# Side-chain replacements in a minibinder against an Agaricales SHSP domain

The surface covered by the binder consisted of an exposed β-strand edge, an adjoining hydrophobic patch and a sheet face carrying mostly polar side chains. It belonged to a small heat shock protein (SHSP) domain-containing protein from Agaricales, and the sequence used may represent only one domain of that protein.

Target sequence: MNCRADPSLYTLMVAALPPSITSDMVTISANKGDRLRINAQAWGGENAAHYEWQVSFPPRDVDLSRVQARFENGGLTVRVPRFSRW

Starting minibinder, 93 residues: GSKYKFSVTFRIIKTKKGIKIERIRNPNEPPDVKVVPLEVEESKDGKSLKVKILLYKDEEARKKGKPLREKEVTIELEDEDDEILILHLFSKN

In silico complex, binder last:
């Protein structure tokens, strides 16, 4: 997983997920803190493909309530807006 | 192929008194979105939530308890009182 940091936005990118992972298998969760989890889990019981990533941000750096995500052709992009420092 | 892609966001508010689930309707959510509820169960030690995301074809299927798909995610709680945002992606074919 790659992370690009811009002044107003973090962009998290996961590439090359297998074709068996479709968009409706992707869940992003965040506690009311600075931790974000990305879960991509295929259907098919306990032995199904399962991918999970966790990212922690500096305190008060990001607005986890405004996270956006797109999933296309095995590529997942997660946009995490940063709070204004002004 | 898919006509559009969207997300559904849930807020889970956990307190000592119980668990409250709120669905936050996203502006781009299409009007014919299939019902997607959460079922939430606290672990025996109180340190995690087991969250089941259920996709139904329509309201009748939900009432009959016949989901098209279901997914279970375990979320670790950071405090006894916690607030969790869950964003789940969909594509509509």
């Amino acid at each position: 997983m790659n992370c690009r940091a811009d002044p107003s936005l973090y962009t998290l990118m996961v590439a090359a997920l297998p074709p068996s992972i479709t968009s409706d298998m992707v869940t992003i969760s965040a506690n009311k803190g600075d931790r974000l989890r990305i879960n991509a889990q295929a259907w098919g019981g306990e032995n199904a493909a399962h991918y999970e990533w966790q990212v922690s941000f500096p305190p008060r750096d990001v607005d986890l309530s405004r996270v956006q995500a797109r999933f296309e052709n095995g590529g997942l992009t997660v946009r995490v807006p940063r709070f204004s420092r002004w | 192929g898919s006509k559009y892609k969207f997300s559904v966001t849930f807020r889970i508010i956990k307190t000592k008194k119980g668990i409250k689930i709120e669905r936050i309707r996203n502006p781009n959510e299409p009007p014919d979105v299939k019902v997607v509820p959460l079922e939430v169960e606290e672990s025996k030690d109180g340190k995690s939530l087991k969250v089941k995301i259920l996709l139904y074809k329509d309201e009748e299927a939900r009432k009959k308890g016949k989901p098209l798909r279901e997914k279970e995610v375990t979320i670790e709680l950071e405090d006894e009182d916690d607030e969790i945002l869950i964003l789940h992606l969909f594509s509509k074919n």

All structures and binding outcomes described here came from computational prediction rather than measurement. Target residues are labelled as such, and all others belong to the binder.

In the starting model, the binder's sixth strand paired with the exposed edge. Glu83, Leu85, Leu87 and Leu89 formed backbone hydrogen bonds with target Lys32, Ala30, Ile28 and Val26, respectively, while the fifth strand reached across the sheet face. Each mutant was built on and compared with the current lead, initially the starting design.

## The paired strand and its neighbour

Phe90Asn replaced a loop residue that only grazed target Ser23 and Asp24. The mutant was predicted to be about as able to bind as the current lead and was not retained. Asn90 was equally peripheral, suggesting that the aromatic ring had contributed little.

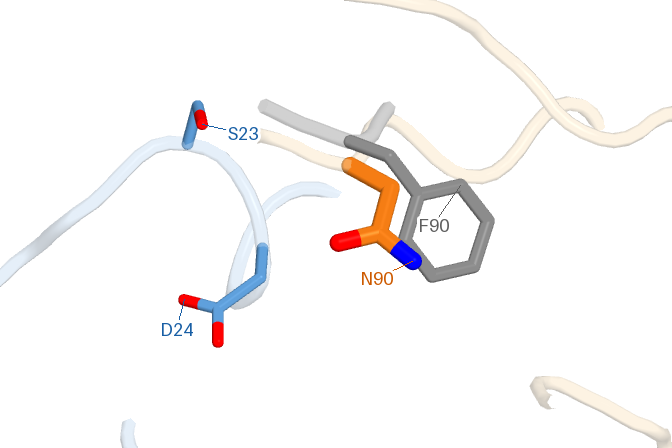
Phe90Asn beside target Ser23 and Asp24, with the old side chain in gray, the new one in orange and target residues in blue. Dashes in these pictures mark polar contacts in a single prediction; only those that persist from model to model count as bonds in the text.

Arg69Trp was combined with Asp82His. Arg69, on the fifth strand, had formed a salt bridge with target Asp24 and rested against target Trp43, while loop residue Asp82 had hydrogen-bonded to target Asn31. Under these replacements, predicted binding was worse. No reliable pose emerged. Tryptophan cannot form the salt bridge, which offered one explanation, but its effect was not separated from that of Asp82His.

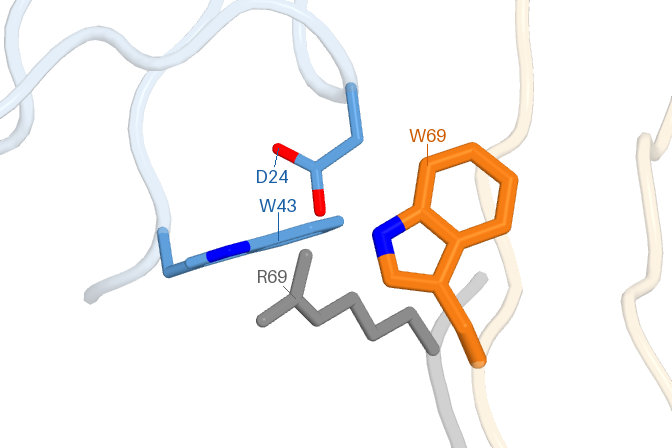
Arg69Trp with target Asp24 and Trp43.

Glu83Asp shortened a sixth-strand residue whose backbone paired with target Lys32. With it, the modelled binder held the target about as firmly, and the current lead stayed. Asp83 kept the pairing, presumably because a main-chain bond depends little on side-chain length.

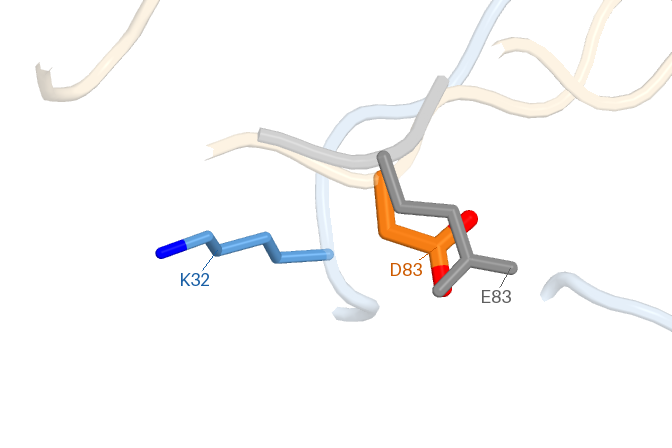
Glu83Asp with target Lys32.

Ile84Val trimmed the next residue, which had lain against target Asn31. Binding held steady, per the model, and the mutant was set aside. Val84 merely brushed target Ser29, Ala30 and Asn31, so the closer contact of isoleucine appeared dispensable.

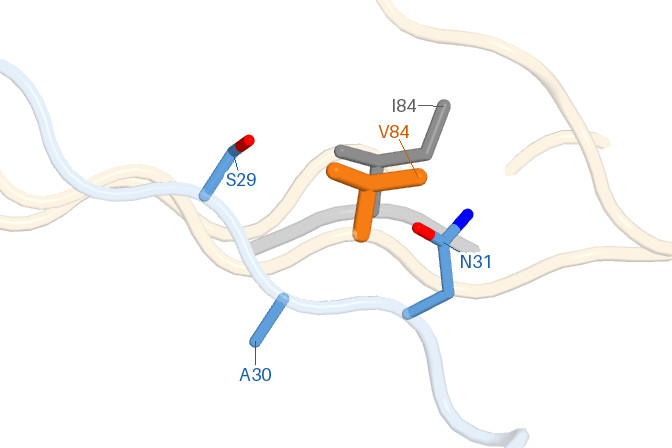
Ile84Val near target Ser29, Ala30 and Asn31.

Glu76Tyr and Ile84Ser altered two neighbours of target Asn31, which fifth-strand Glu76 had engaged through its backbone and Ile84 through packing. This mutant was predicted to be far less able to bind. It could not be placed with confidence. A bulky ring on one strand and a small polar group on the other may have disturbed their arrangement, although neither replacement was isolated.

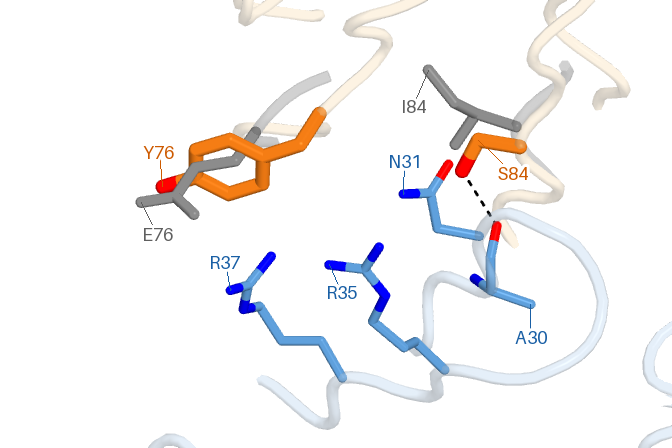
Glu76Tyr and Ile84Ser among target Ala30, Asn31, Arg35 and Arg37.

Lys71Glu reversed the charge of a fifth-strand residue that had hydrogen-bonded to target Thr27 and Asn39 and to the backbone of target Met25. Under this replacement, computed binding was worse. The pose was uncertain, but glutamate cannot donate hydrogen bonds as lysine does, and that loss was the likely cause.

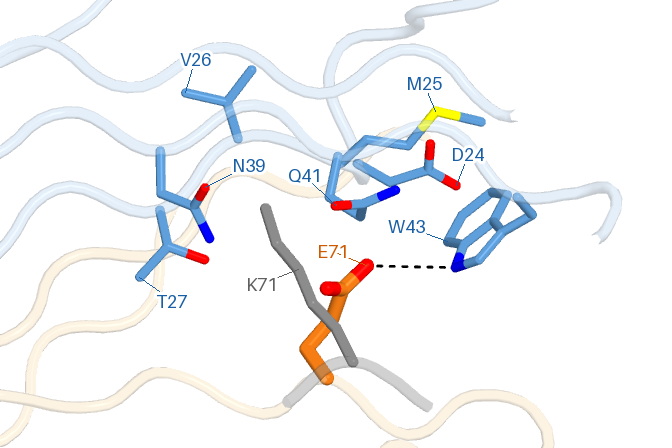
Lys71Glu with target Met25, Thr27, Asn39 and their neighbours.

Thr74Asp, Leu77His, Asp82Tyr and Ser91His were introduced together. Thr74, on the fifth strand, had scarcely reached target Arg37. In the loops, Leu77 had skimmed target Asn31, while Asp82 and Ser91 had hydrogen-bonded to target Asn31 and Ser23, respectively. With these replacements, the binder was expected to hold the target less firmly. Loss of those hydrogen bonds was plausible, but no dependable structure was available to show it.

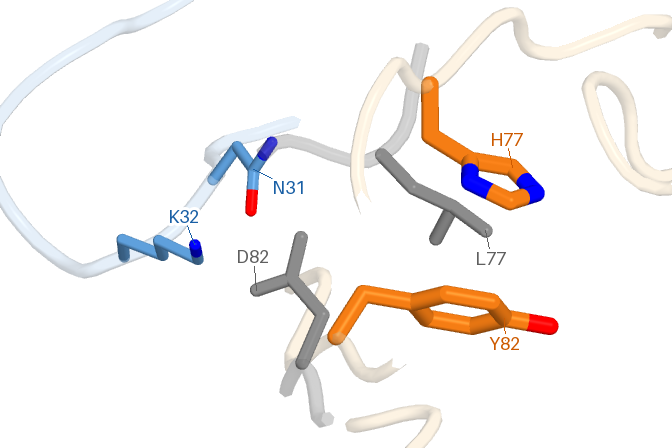
Asp82Tyr and Leu77His near target Asn31 and Lys32.

Another mutant combined Arg69Lys, Glu76Thr, Leu77Arg and Leu89Gly. Arg69 had contacted target Asp24 and Trp43, Glu76 and Leu77 had adjoined target Asn31, and Leu89 had nestled against target Val26 and Ala69. Predicted binding dropped, leaving the starting design as the current lead. The new contacts could not be established. Glycine removes a hydrophobic side chain and loosens a strand, which made Leu89Gly a reasonable but unproven suspect.

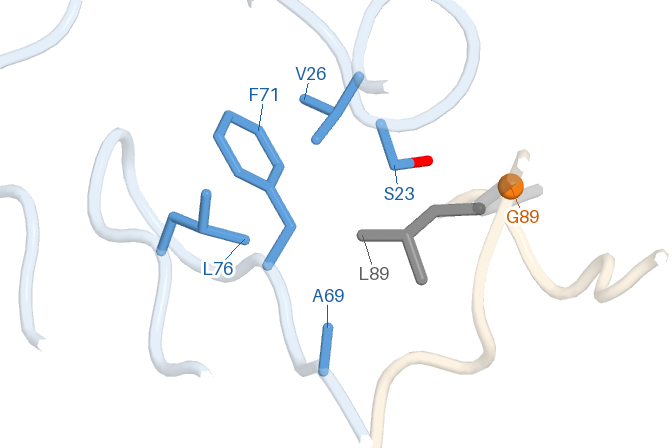
Leu89Gly with target Ser23, Val26, Ala69, Phe71 and Leu76.

## The ends of the paired strand

Lys5Asn was paired with His88Gln. Lys5, in the amino-terminal loop, had hydrogen-bonded to the backbone of target Phe71. His88, on the sixth strand, had bonded to target Thr27 and the backbone of target Asp24 and Val26. The mutant was predicted to be better able to bind and became the current lead.

Gln88 reproduced the bonds of histidine. Asn5 kept its bond to target Phe71, packed against that residue and added a hydrogen bond to target Ser23, although Lys71 lost a bond to target Asn39. Bridging two target segments from position 5 may have helped, but the gain belonged to the pair of replacements.

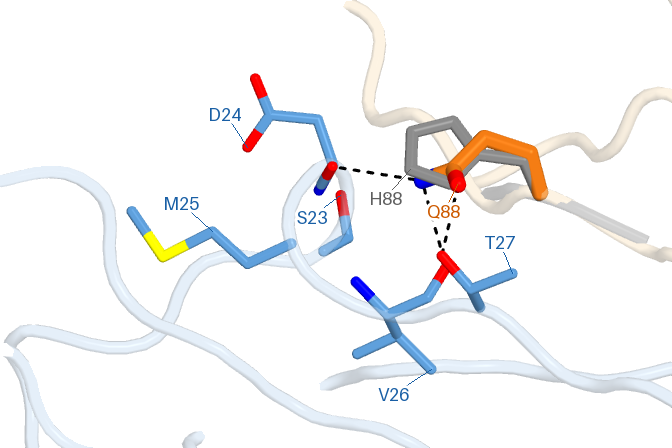
His88Gln alongside target Ser23 through Thr27.

Asp81Asn neutralized a loop residue at the fringe of target Lys32. Under this replacement, predicted binding was essentially unaffected, and the current lead was kept. The Asn81 backbone bonded to target Lys32, and Ile75 met target Ser29, but these additions apparently counted for little.

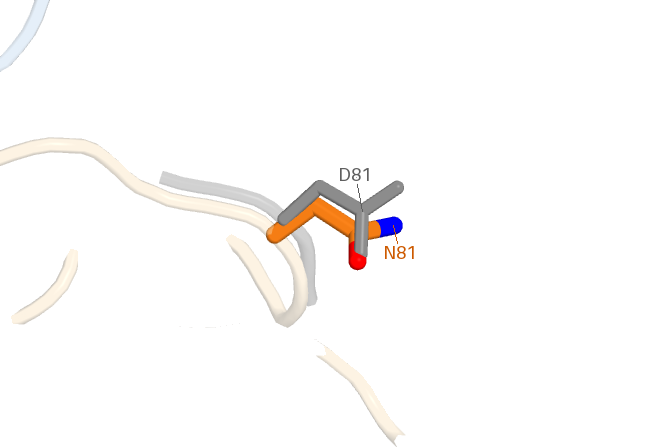
Asp81Asn, with no target residue near enough to be drawn.

Ser91Pro changed a loop residue beyond the sixth strand that had hydrogen-bonded to target Ser23 through both backbone and side chain. With it, the modelled binder held the target more firmly, and the mutant became the current lead. Pro91 gave up those bonds and lay against target Asp24. Elsewhere, Asn5 gained a bond to the backbone of target Ala69, and Val73 packed against target Thr27. Proline restricts backbone motion and may have settled this end of the strand in a favorable shape.

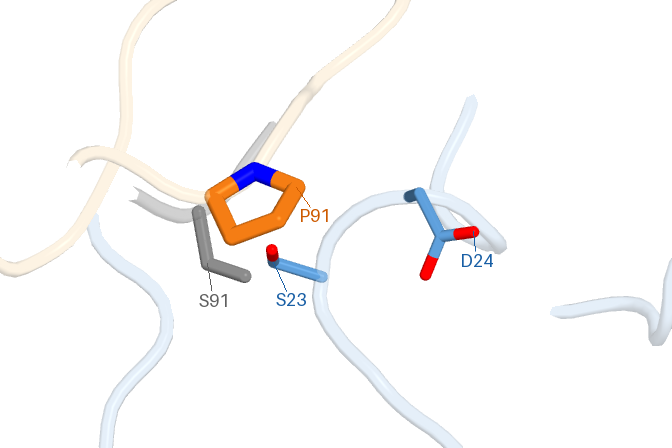
Ser91Pro beside target Ser23 and Asp24.

## The sheet face and hydrophobic patch

Ile75Gln, Glu76Asn, Leu89Gly and Pro91Ile were made together. On the fifth strand, Ile75 had touched target Ser29 and the Glu76 backbone had bonded to target Asn31. Leu89 had covered target Val26 and Ala69, and Pro91 had met target Asp24. Binding fell, according to the model.

Gln75 hydrogen-bonded to target Ser29 and Asn31, and Ile91 still met target Asp24, but Asn76 lost the backbone bond. Gly89 preserved strand pairing without side-chain packing, while Phe6 came against target Val26, Ile28 and Ala69. Asn5 lost its bonds to target Ala69 and Phe71, and Arg69 lost its salt bridge. One reading was that Phe6 filled the space left by leucine at the expense of other contacts.

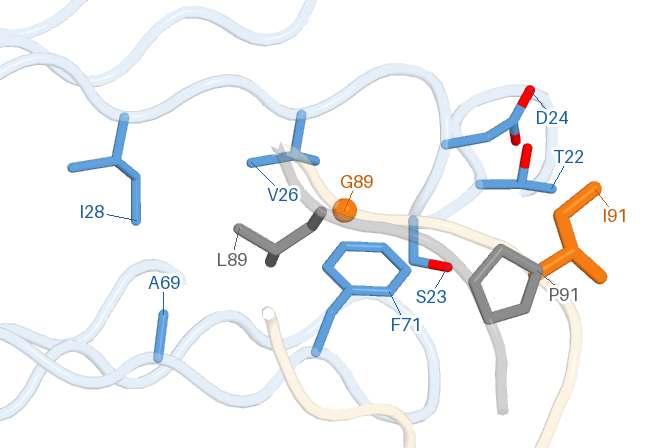
Leu89Gly and Pro91Ile with target Asp24, Val26, Ile28, Ala69 and nearby residues.

Arg69Lys alone altered the residue that engaged target Asp24 and Trp43. The mutant was predicted to be about as able to bind and did not displace the current lead. Lys69 maintained both contacts, and the Glu72 backbone gained a bond to target Gln41. Either long, positively charged side chain seemed to suit the site.

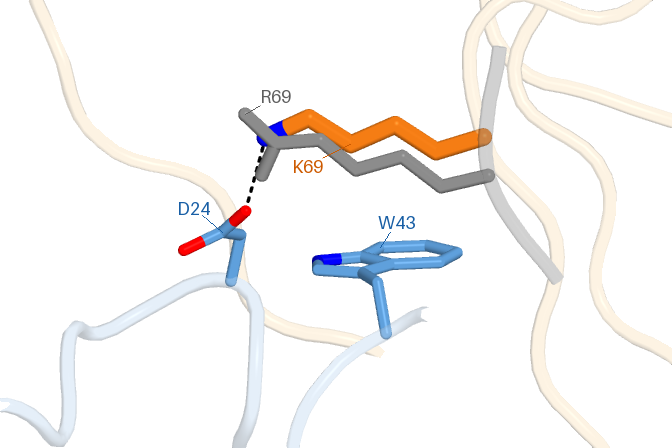
Arg69Lys with target Asp24 and Trp43.

Arg69Lys was then combined with Val73Ile, Asp81Asn and Ile84Val. Arg69 had engaged target Asp24 and Trp43, and fifth-strand Val73 had rested on target Thr27. Asp81 had only brushed target Lys32, as Ile84 had target Ser29 through Asn31. Under these replacements, predicted binding was better, and all four entered the current lead.

Lys69, Ile73 and Val84 kept their predecessors' contacts, and the Asn81 backbone bonded to target Lys32. Tyr4 gained packing against target Gln68, Ala69 and Arg79, while the Asn5 side chain lost its bond to target Ala69. The larger Ile73 may have covered target Thr27 more fully, since the other replacements had each been neutral alone. It was never tested separately, however, and a combined effect remained possible.

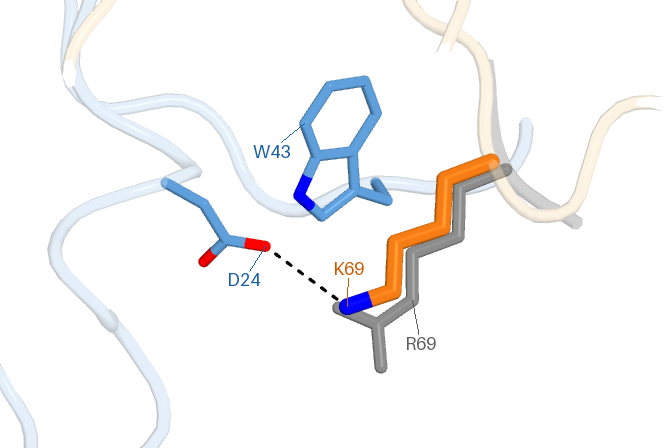
Arg69Lys in the combined mutant, beside target Asp24 and Trp43.

## The amino-terminal loop and adjoining contacts

Asn5His changed the loop residue that linked target Ser23 with the backbone of target Ala69 and Phe71. With it, the binder was predicted to hold the target far less firmly. His5 pressed against target Ser23, Arg70 and Phe71 but hydrogen-bonded only to the last. Phe90 also lost a backbone bond to target Ser23, and Lys92 lost a salt bridge with target Glu72. The ring probably fitted poorly into a polar network that had accommodated the compact amide.

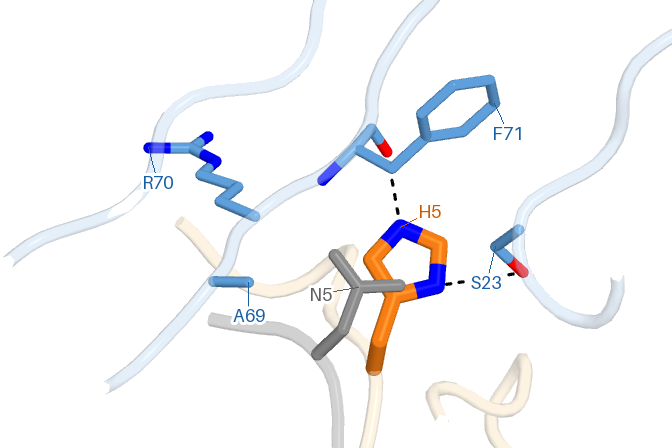
Asn5His among target Ser23, Ala69, Arg70 and Phe71.

Asn28Glu, Ala61Ser, Val84Pro and Leu89Phe were tested together. Loop residue Asn28 had grazed target Val67 and Gln68, helical Ala61 had no persistent contact, and Val84 had skimmed the target's edge strand. Leu89 had packed against target Ser23, Val26 and Ala69. Computed binding dropped sharply.

The binder shifted, and although Glu28 formed a salt bridge with target Arg70, Phe89 lost the packing and backbone pairing of leucine. Pro84 remained marginal, Ser61 stayed clear of the target, and Tyr4 moved onto target Arg70. An oversized ring at position 89 or a strand-disrupting proline at position 84 could each have contributed.

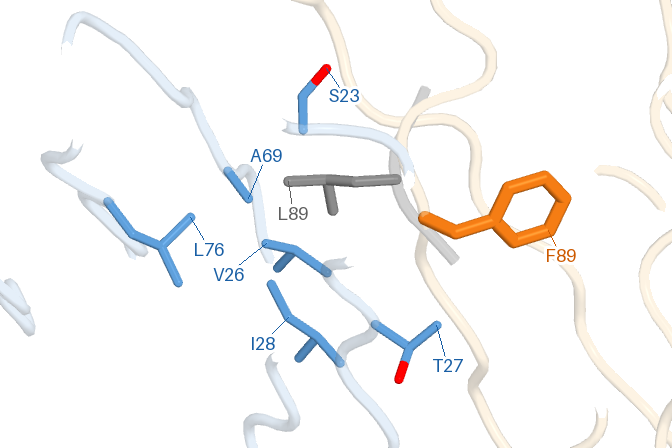
Leu89Phe with target Val26, Ile28, Ala69 and surrounding residues.

Lys69Pro, Ile73Ser, Glu76Asn and Pro91His were also combined. Lys69 had engaged target Asp24 and Trp43, Ile73 target Thr27, and Glu76 target Asn31, while Pro91 had lightly touched target Ser23 and Asp24. The mutant was predicted to be far less able to bind.

Pro69 still touched target Trp43 but formed no salt bridge. Ser73 and Asn76 made no lasting contact, His91 only grazed target Ser23, and Tyr4 lost its packing. Losses along the fifth strand probably accumulated, with no single replacement identifiable as the cause.

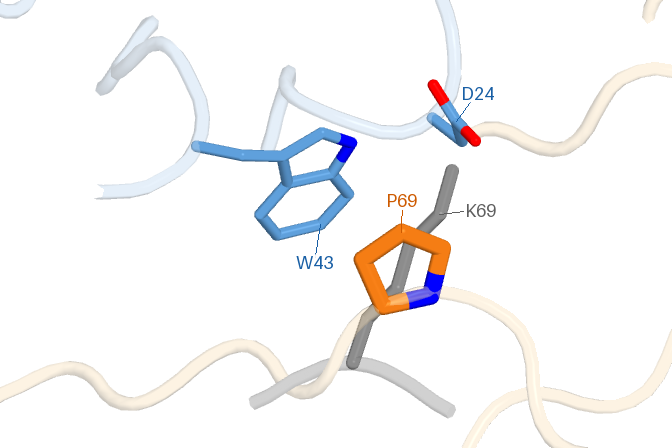
Lys69Pro beside target Asp24 and Trp43.

## The whole interface

The highest-ranked design carried Lys5Asn, Arg69Lys, Val73Ile, Asp81Asn, Ile84Val, His88Gln and Ser91Pro. It was predicted to bind far better than the starting design, and its interface was modelled with confidence.

Final sequence: GSKYNFSVTFRIIKTKKGIKIERIRNPNEPPDVKVVPLEVEESKDGKSLKVKILLYKDEEARKKGKPLKEKEITIELEDENDEVLILQLFPKN

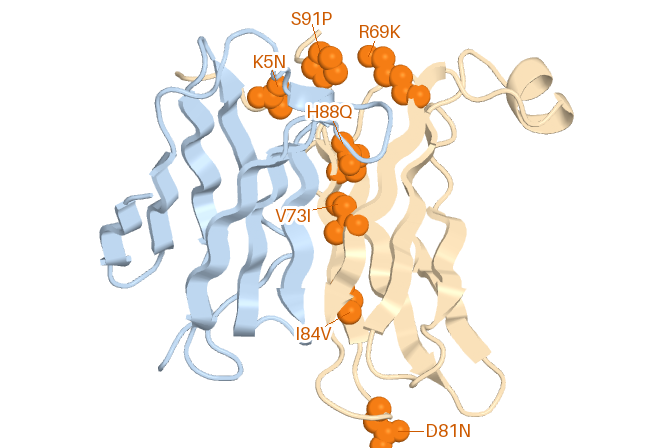
The final complex, with the target in pale blue, the binder in pale orange and side chains that differ from the start as orange spheres.

Overall, the predictions favored a binder strand paired with target Val26 through Lys32, with Leu85, Leu87 and Leu89 covering the adjoining hydrophobic residues. Glutamine or histidine at position 88 supplied hydrogen bonds to the same edge. On the neighbouring strand, the favored side chains were lysine or arginine at position 69 for target Asp24 and Trp43, lysine at position 71 as a hydrogen-bond donor, and a branched hydrophobic residue at position 73 over target Thr27. In the loops, the predictions preferred asparagine at position 5, between target Ser23 and Phe71, and proline at position 91. Positions 81, 83 and 84 tolerated conservative replacements, and position 90 accepted asparagine.

The clearest replacements to avoid were glutamate at position 71 and histidine at position 5. Glycine or phenylalanine at position 89, loss of the positive charge at position 69, replacement of Glu76 or Asp82, and proline within either strand were also disfavored, though only as parts of combined mutants. New contacts elsewhere did not restore predicted binding when the central packing and hydrogen bonds were lost.